Nanobody variants against a very short patch repair endonuclease

The target is a very short patch repair endonuclease from Eubacteriales, or possibly one domain of it: MRYRKNYKKLPGTPDIAITKYRIAIFCDSEFFHGYNWEIKKQKLGHNREYWIKKIERNMARDRENNFKLIAMDWIPMHFWGQEIQKHTGECVQAVEDLIFELQMSQFDVMISGTRDYIEDIKL

The starting nanobody, numbered sequentially along its chain, is: QVQLQESGGGLVQAGGSLRLSCAAAGRTSIIIGMGWFRQAPGKEREFVGTMLRRGSATYYADSVKGRFIISRDNAKNTVYLQMNSLKPEDTAVYYCAAATTFSIGGSYADYWGQGTQVTVSS

Predicted structure:
Amino acid sequence: MRYRKNYKKLPGTPDIAITKYRIAIFCDSEFFHGYNWEIKKQKLGHNREYWIKKIERNMARDRENNFKLIAMDWIPMHFWGQEIQKHTGECVQAVEDLIFELQMSQFDVMISGTRDYIEDIKL
Amino acid sequence: QVQLQESGGGLVQAGGSLRLSCAAAGRTSIIIGMGWFRQAPGKEREFVGTMLRRGSATYYADSVKGRFIISRDNAKNTVYLQMNSLKPEDTAVYYCAAATTFSIGGSYADYWGQGTQVTVSS
């Protein structure tokens, strides 16, 4: 299976792009992309206003990039760093499940090496 | 824009079952994942489970695995949460959520419903 790492031709520069199925995979840092943001926002200490502005801008940009990708017939998938580290098999399975759904609407699609793609993602 | 409406909440005895529904309307073609969250009084909102766009795969929080089942009506943009073996600690407002991306942890939600109350009595 063919894929691209850090594919700059797409909105948001996905960490992995599976071009055959138009799947864009993002590995997101919890801090910079707002994991559990409503709680973490309240707990920010030093430079609170700076970090709130920066993280909320990142979150808004993430949503805008998802819309752009979908308009290009690409499907964005986002995995948190901790999900990749602690639940690697589930992340791989989620990509394989999406590919299977896409195959049900297409003829003759072979998929191999999907697990290798996910396991190659660095955090 | 996407609008989500939950229904099916109510009061149920511990050990019982309840089925929630979430109807999606509007620009539903942008939805990649749908799922459920819950919030008990005085607690943080927590992930319950999520479903990939066509219903081929579901992912659940550990606290509900084996008891809750997410399913989809392919003829409608409706997702269900079948809650079995309910416990008093399942008491919460349950929210339907939809996202323009997919995550196994369910934290990428762009659209939210208004919530439906589930109360499990001992």
């Amino acid at each position: 299976m063919r894929y691209r790492k850090n594919y700059k031709k797409l909105p948001g520069t996905p960490d992995i792009a599976i071009t055959k199925y138009r799947i864009a995979i993002f590995c997101d840092s919890e801090f910079f992309h707002g994991y559990n943001w409503e709680i973490k926002k309240q707990k920010l200490g030093h430079n609170r206003e700076y970090w709130i502005k920066k993280i909320e801008r990142n979150m808004a940009r993430d949503r805008e990039n998802n819309f752009k990708l979908i308009a290009m017939d690409w499907i964005p998938m986002h995995f948190w760093g901790q999900e990749i580290q602690k639940h690697t098999g589930e992340c791989v399975q989620a990509v394989e499940d999406l590919i299977f759904e896409l195959q049900m609407s297409q003829f003759d699609v072979m998929i191999s090496g999907t697990r290798d793609y996910i396991e190659d993602i660095k955090l | 824009q996407v609008q989500l409406q939950e229904s099916g909440g109510g009061l149920v005895q511990a050990g019982g079952s309840l089925r929630l529904s979430c109807a999606a309307a509007g620009r539903t073609s942008i939805i990649i994942g749908m799922g459920w969250f819950r919030q008990a009084p005085g607690k943080e909102r927590e992930f319950v489970g999520t479903m990939l766009r066509r219903g081929s795969a579901t992912y659940y929080a550990d606290s509900v695995k084996g008891r809750f089942i997410i399913s989809r009506d392919n003829a409608k943009n409706t997702v269900y949460l079948q809650m079995n073996s309910l416990k008093p600690e399942d008491t919460a407002v349950y929210y339907c959520a939809a996202a323009t991306t997919f995550s196994i942890g369910g934290s990428y939600a762009d659209y939210w419903g208004q919530g439906t109350q589930v109360t499990v009595s001992s």

All structures and binding effects here are computed predictions, and experiments might show otherwise.

Round 1 tries Phe102His in the binder's CDR3, and predicted binding drops sharply. Phe102 lies against target Met77 and Ala94 while its backbone hydrogen-bonds to that of target His78. The variant cannot be placed reliably, so its contacts are unknown. Histidine could offer the same backbone bond, which suggests that its smaller, more polar ring suits this hydrophobic patch poorly. The starting design remains the baseline.

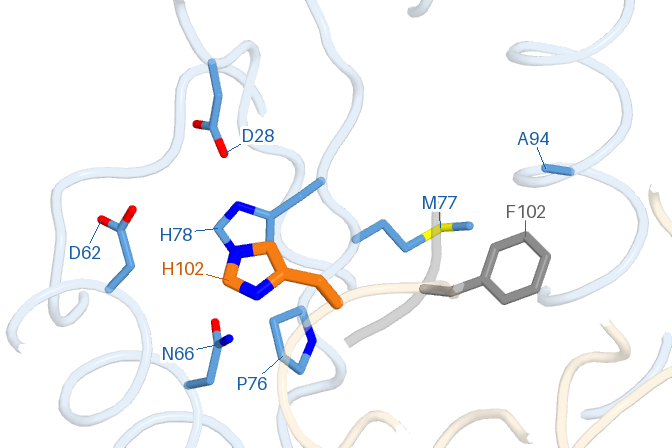
Phe102His is laid onto the earlier pose, with the old side chain gray, the new one orange and target residues, including Met77, His78 and Ala94, blue. Here and below, any dashes link polar atoms that lie close in one sampled model; the text follows the consensus of the predictions, so the two can differ.

In round 2, according to the prediction, Tyr111Pro makes the binder worse at holding the target. Tyr111, in CDR3, only grazes target Phe67, and the variant has no dependable pose. With so little direct contact to lose, the cost may come from proline restricting the backbone at the base of the loop. Tyrosine stays.

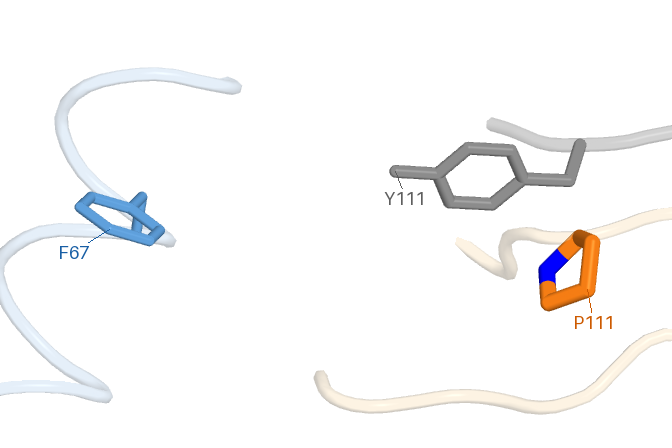
Tyr111Pro is shown beside target Phe67.

Round 3 brings Thr101Ser + Ile104Pro into CDR3, which appears to compromise modelled binding. Thr101 rests on target Pro76 and His78 and hydrogen-bonds to their backbone, while Ile104 meets target Glu90 and Cys91. The variant's placement is uncertain. Serine gives up a methyl group and proline constrains the loop, but their effects cannot be separated. Neither is kept.

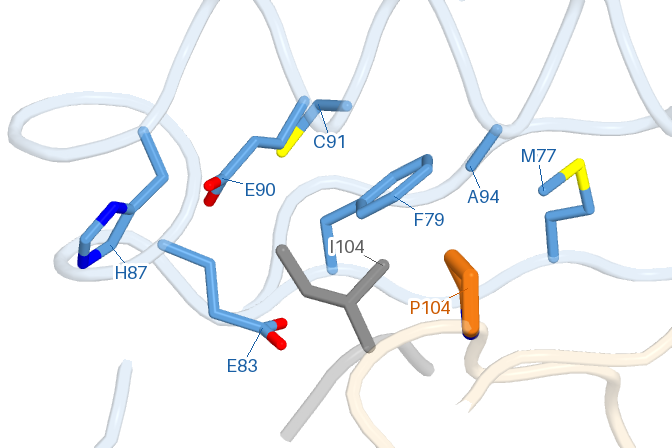
Ile104Pro is shown with target Phe79, Glu83, Glu90 and Cys91.

With Ile32Val in round 4, predicted binding goes up. This CDR1 side chain stays hydrophobic but loses a carbon, and its contact shifts from target Ile75 to Ile70 and Pro76. Binder Thr101 gains a hydrogen bond to the backbone of target Met77, although binder Leu52 and Arg54 let go of target Asp97 and Glu101, respectively. The smaller residue may let CDR3 settle closer to the target strand. Val32 enters the baseline.

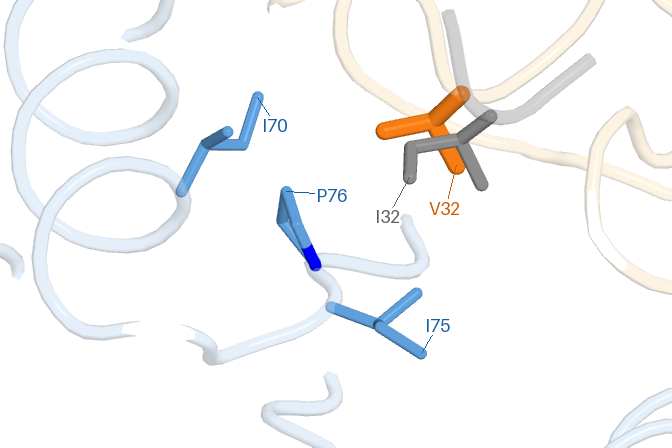
Ile32Val is shown with target Ile70, Ile75 and Pro76.

Round 5 tries Gly55Val in CDR2, which is predicted to weaken the binder's hold. Glycine scarcely reaches target Glu101, whereas valine lies against Leu98, Glu101 and Leu102 on that helix. Binder Ile104 also picks up target Phe79, but binder Thr101 loses its bond to the target's Met77 backbone. In this baseline, the added packing may come at the expense of the fit along the strand. Glycine stays.

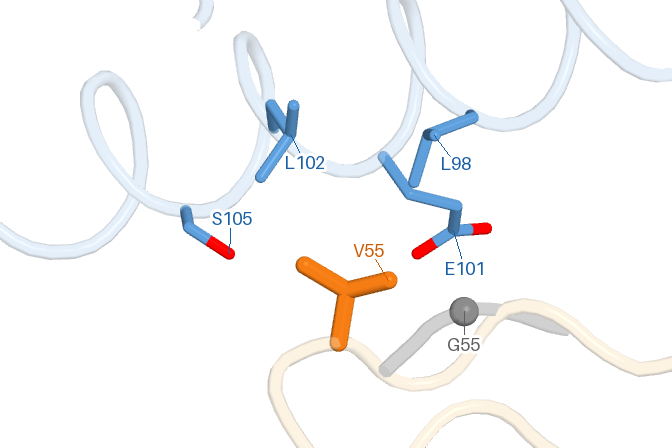
Gly55Val is shown with target Leu98, Glu101 and Leu102.

In round 6, Ala57Leu appears to boost computed binding. Alanine at this CDR2 position touches target Asp97, and leucine extends to Leu98 as well. Elsewhere, binder Ile104 gains target Phe79, while binder Val32 slips off target Pro76. The longer side chain plausibly helps by covering hydrophobic surface on the helix that alanine cannot reach. Leu57 joins Val32 in the baseline.

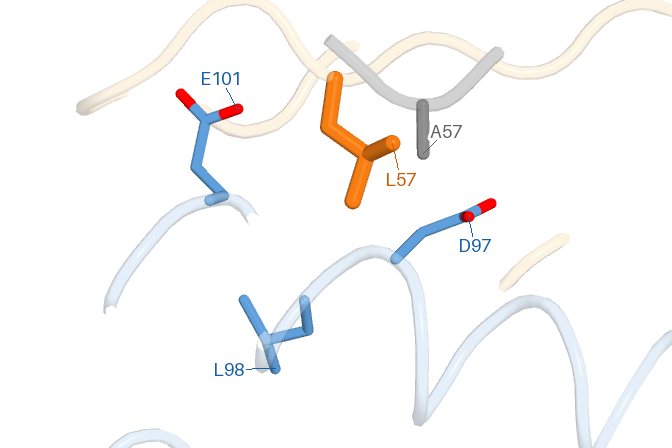
Ala57Leu is shown with target Asp97, Leu98 and Glu101.

With Thr100Ile in round 7, predicted binding falls steeply. In the baseline, this CDR3 threonine hydrogen-bonds to target Asn66 and leans on Phe67. Isoleucine touches target Arg63, Asn66 and Phe67 but has no hydroxyl for the bond. Binder Thr101 also loses its bonds to the backbone of target Met77 and His78, and binder Tyr108 stops packing against target Asp28. The extra bulk seems to unsettle a polar network, and Thr100 is retained.

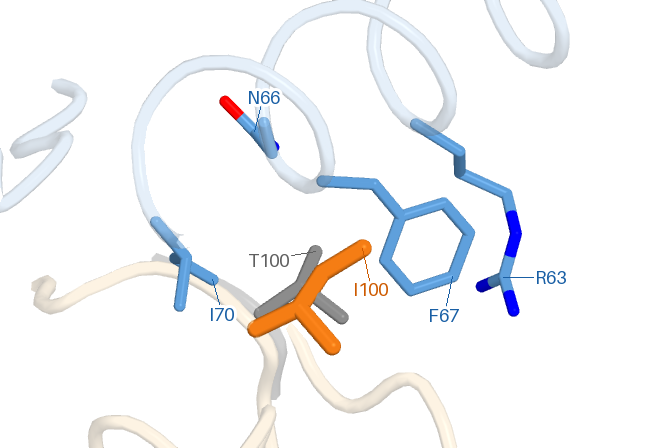
Thr100Ile is shown with target Arg63, Asn66, Phe67 and Ile70.

Round 8 tries Phe102Met, and by the prediction the binder becomes far worse at holding the target. Baseline Phe102 sits against target Met77 and pairs its backbone with target Pro76 and His78. No trustworthy pose emerges for methionine. Since both this flexible hydrophobic chain and the polar ring of histidine fare badly, the position probably needs a ring that is also nonpolar. Phe102 stays.

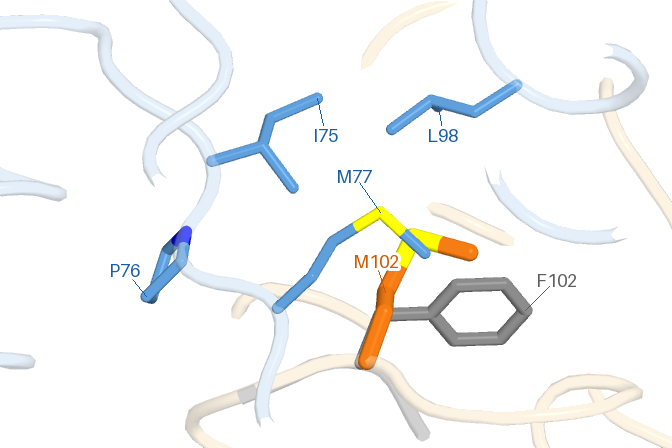
Phe102Met is shown with target Ile75, Pro76, Met77 and Leu98.

In round 9, Leu57Pro appears to compromise binding in the model. Proline keeps the contact with target Asp97 but gives up Leu98, and binder Ser56 loses its backbone hydrogen bond to target Glu101. Like alanine, proline seems too short to reach the target leucine, and it may also distort CDR2. The baseline keeps Leu57.

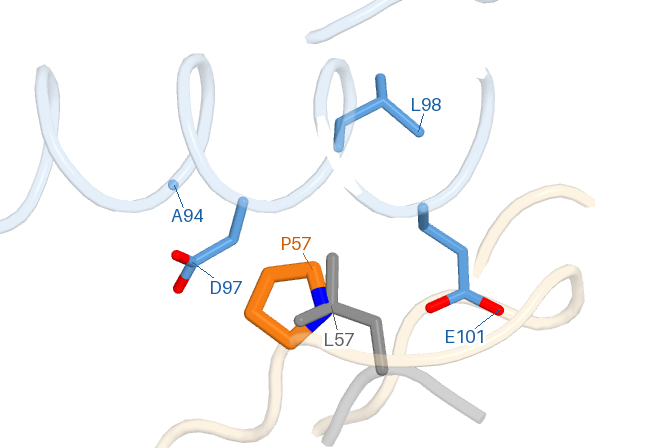
Leu57Pro is shown with target Ala94, Asp97, Leu98 and Glu101.

Round 10 combines Tyr108His + Asp110Trp in CDR3, and predicted binding goes down. Histidine preserves tyrosine's hydrogen bond to target Asp28 and its contacts with His78 and Trp80, but no longer packs against Asp28 or Phe79. Trp110 touches target Arg63 as aspartate does, without the complementary negative charge. Either the smaller ring or the lost charge could be responsible, and both replacements are dropped.

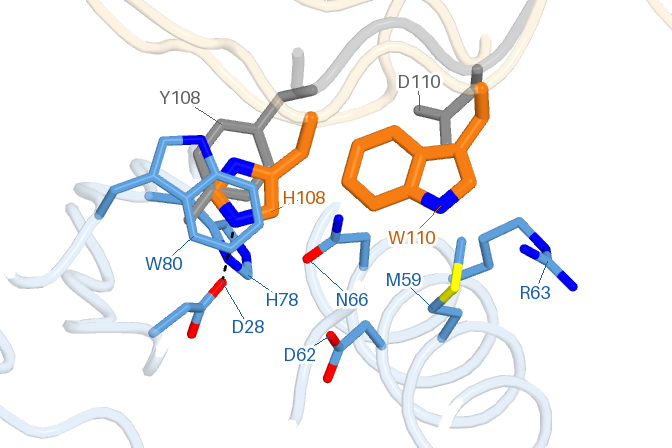
Tyr108His + Asp110Trp is shown with target Asp28, Arg63, His78 and Trp80.

In round 11, Gly55Arg is predicted to loosen the binder's hold. Despite its length and positive charge, arginine only brushes target Glu101 and Leu102, adding little to glycine's marginal contact. Binder Ser56 loses its backbone bond to target Glu101, and binder Thr101 its bond to the target's Met77 backbone. With no salt bridge in return, these losses may explain the decline. The baseline is unchanged.

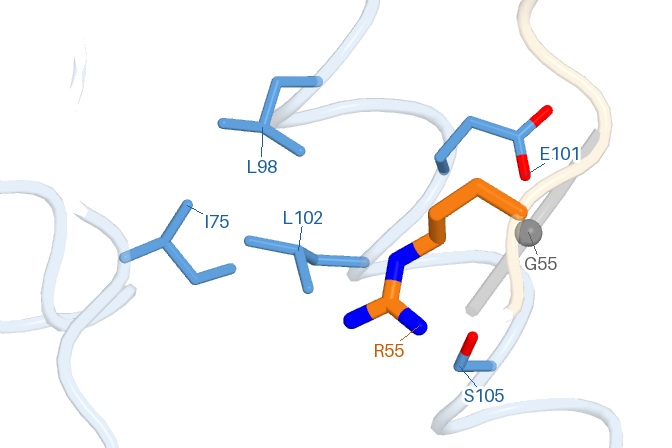
Gly55Arg is shown with target Leu98, Glu101 and Leu102.

Round 12 tries Tyr108Ala, which appears to compromise computed binding severely. Tyrosine hydrogen-bonds to target Asp28 and nestles against that residue, His78, Phe79 and Trp80. Alanine has neither ring nor hydroxyl, and the variant finds no reliable placement. Removing so broad a contact is the likely cause, and Tyr108 stays.

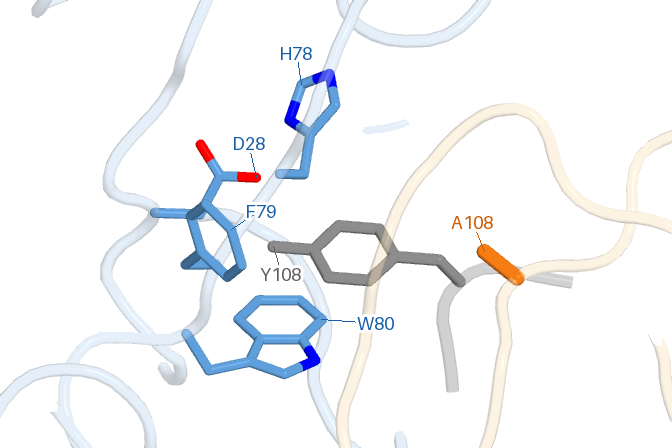
Tyr108Ala is shown with target Asp28, His78, Phe79 and Trp80.

With Leu52Phe + Ser107Ile in round 13, predicted binding goes down by a wide margin. Leu52 in CDR2 rests on target Leu98, while Ser107 in CDR3 lightly touches target Tyr35 and Trp80. Both replacements add bulk, so crowding is possible, but the variant's pose is too uncertain to show it and neither can be blamed alone. Both are set aside.

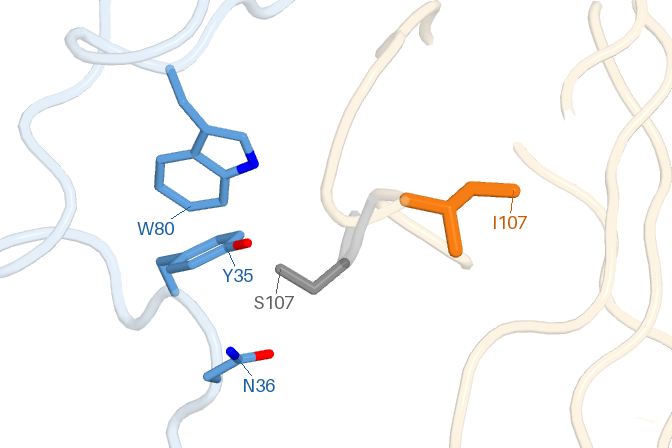
Ser107Ile is shown with target Tyr35, Asn36 and Trp80.

In round 14, according to the prediction, Arg27Asn + Ser56Ala leaves the binder about as good at holding the target as before. Arg27 in CDR1 only skims target Phe67, and asparagine makes no lasting contact. Position 56 in CDR2 bonds to target Glu101 through its backbone, which alanine does too. Neither original side chain seems to contribute much, and the baseline stands.

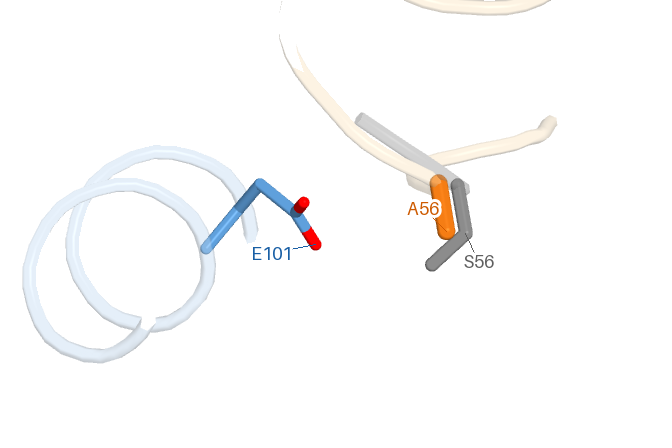
Ser56Ala is shown beside target Glu101.

Round 15 tries Tyr108Ile, which appears to damage modelled binding badly. The variant has no clear pose to compare with tyrosine's fit against target Asp28, His78, Phe79 and Trp80. Taken with alanine, this suggests that hydrophobic bulk alone cannot replace a flat ring carrying a hydrogen-bonding group. The milder loss in the histidine-containing pair fits that reading. Tyr108 remains.

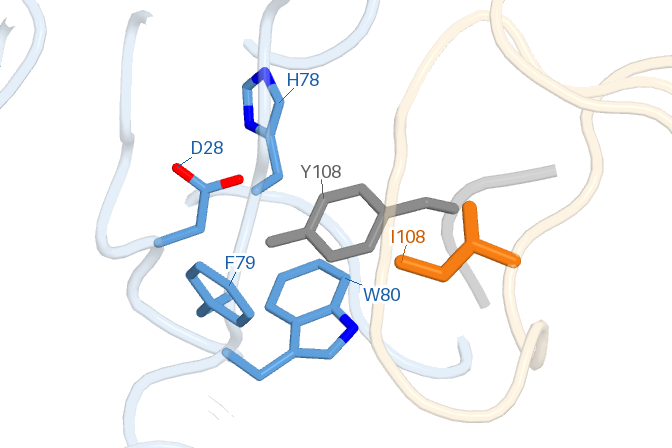
Tyr108Ile is shown with target Asp28, His78, Phe79 and Trp80.

Round 16 combines Gly55Val + Gly106Leu, and predicted binding rises sharply. Val55 turns a glancing contact with target Glu101 into packing against Glu101 and Leu102. Leu106 in CDR3, like the glycine before it, has no stable contact with the target. Binder Val32, Arg54 and Phe102 gain contacts with target Pro76, Ile75 and Phe79, respectively. Binder Ser56 loses its backbone bond to target Glu101, and binder Tyr59 leaves target Ala94.

Gly55Val alone is unfavorable in round 5, but that baseline lacks Leu57, so neither replacement here can take sole credit. Leu106 might steady the CDR3 loop, though the contacts do not establish its role. Both are carried forward.

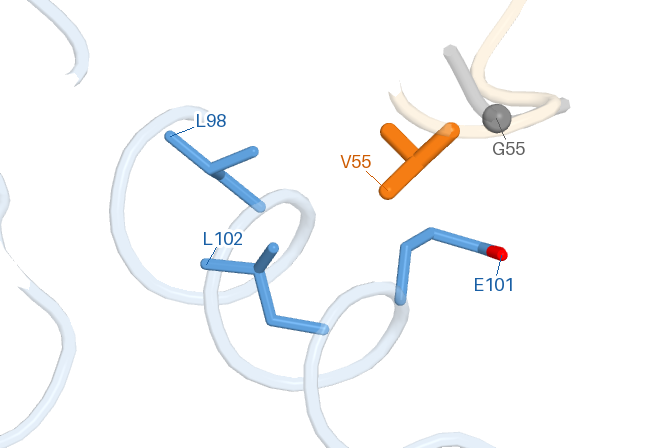
Gly55Val is shown with target Leu98, Glu101 and Leu102.

The best design overall carries Ile32Val + Gly55Val + Ala57Leu + Gly106Leu. It has a confidently modelled interface and is predicted to bind far better than the start. Its sequence is: QVQLQESGGGLVQAGGSLRLSCAAAGRTSIIVGMGWFRQAPGKEREFVGTMLRRVSLTYYADSVKGRFIISRDNAKNTVYLQMNSLKPEDTAVYYCAAATTFSIGLSYADYWGQGTQVTVSS

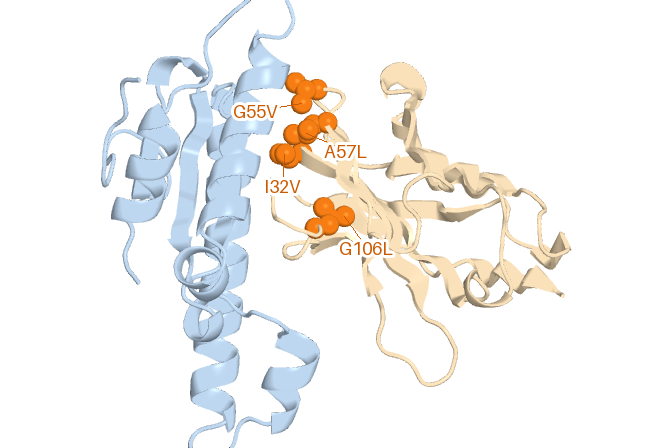
The whole final complex shows the target in pale blue and the binder in pale orange, with side chains that differ from the start as orange spheres.

The predictions favor a binder whose CDR3 runs along the target strand from Pro76 to Trp80. Binder Thr101 hydrogen-bonds to that strand's backbone, and Phe102 adds backbone pairing and a nonpolar ring against target Met77, Phe79 and Ala94. Binder position 100 does better with threonine, whose hydroxyl can bond to target Asn66, and position 108 with tyrosine, which bonds to target Asp28 and lies against His78 and Trp80. In the final model, binder Ile104 adds packing around target Phe79 and Cys91, Ser107 bonds to target Trp80, and Asp110 forms a salt bridge with target Arg63. Binder positions 101, 104, 107 and 110 are changed only in pairs, so their individual needs are less certain.

Around that core, the predictions favor hydrophobic side chains of matched size: a compact valine at binder position 32 against target Ile70 and Pro76, and a leucine at 57 long enough to reach target Leu98. Binder Val55 and Leu106 are supported only together, with Leu57 present. The predictions weigh against replacing the binder's rings at 102 and 108, trading the hydroxyl at 100 for bulk, placing arginine at 55 and introducing proline at the loop positions tried. They also discourage added packing that costs Thr101 its hydrogen bonds to the target strand.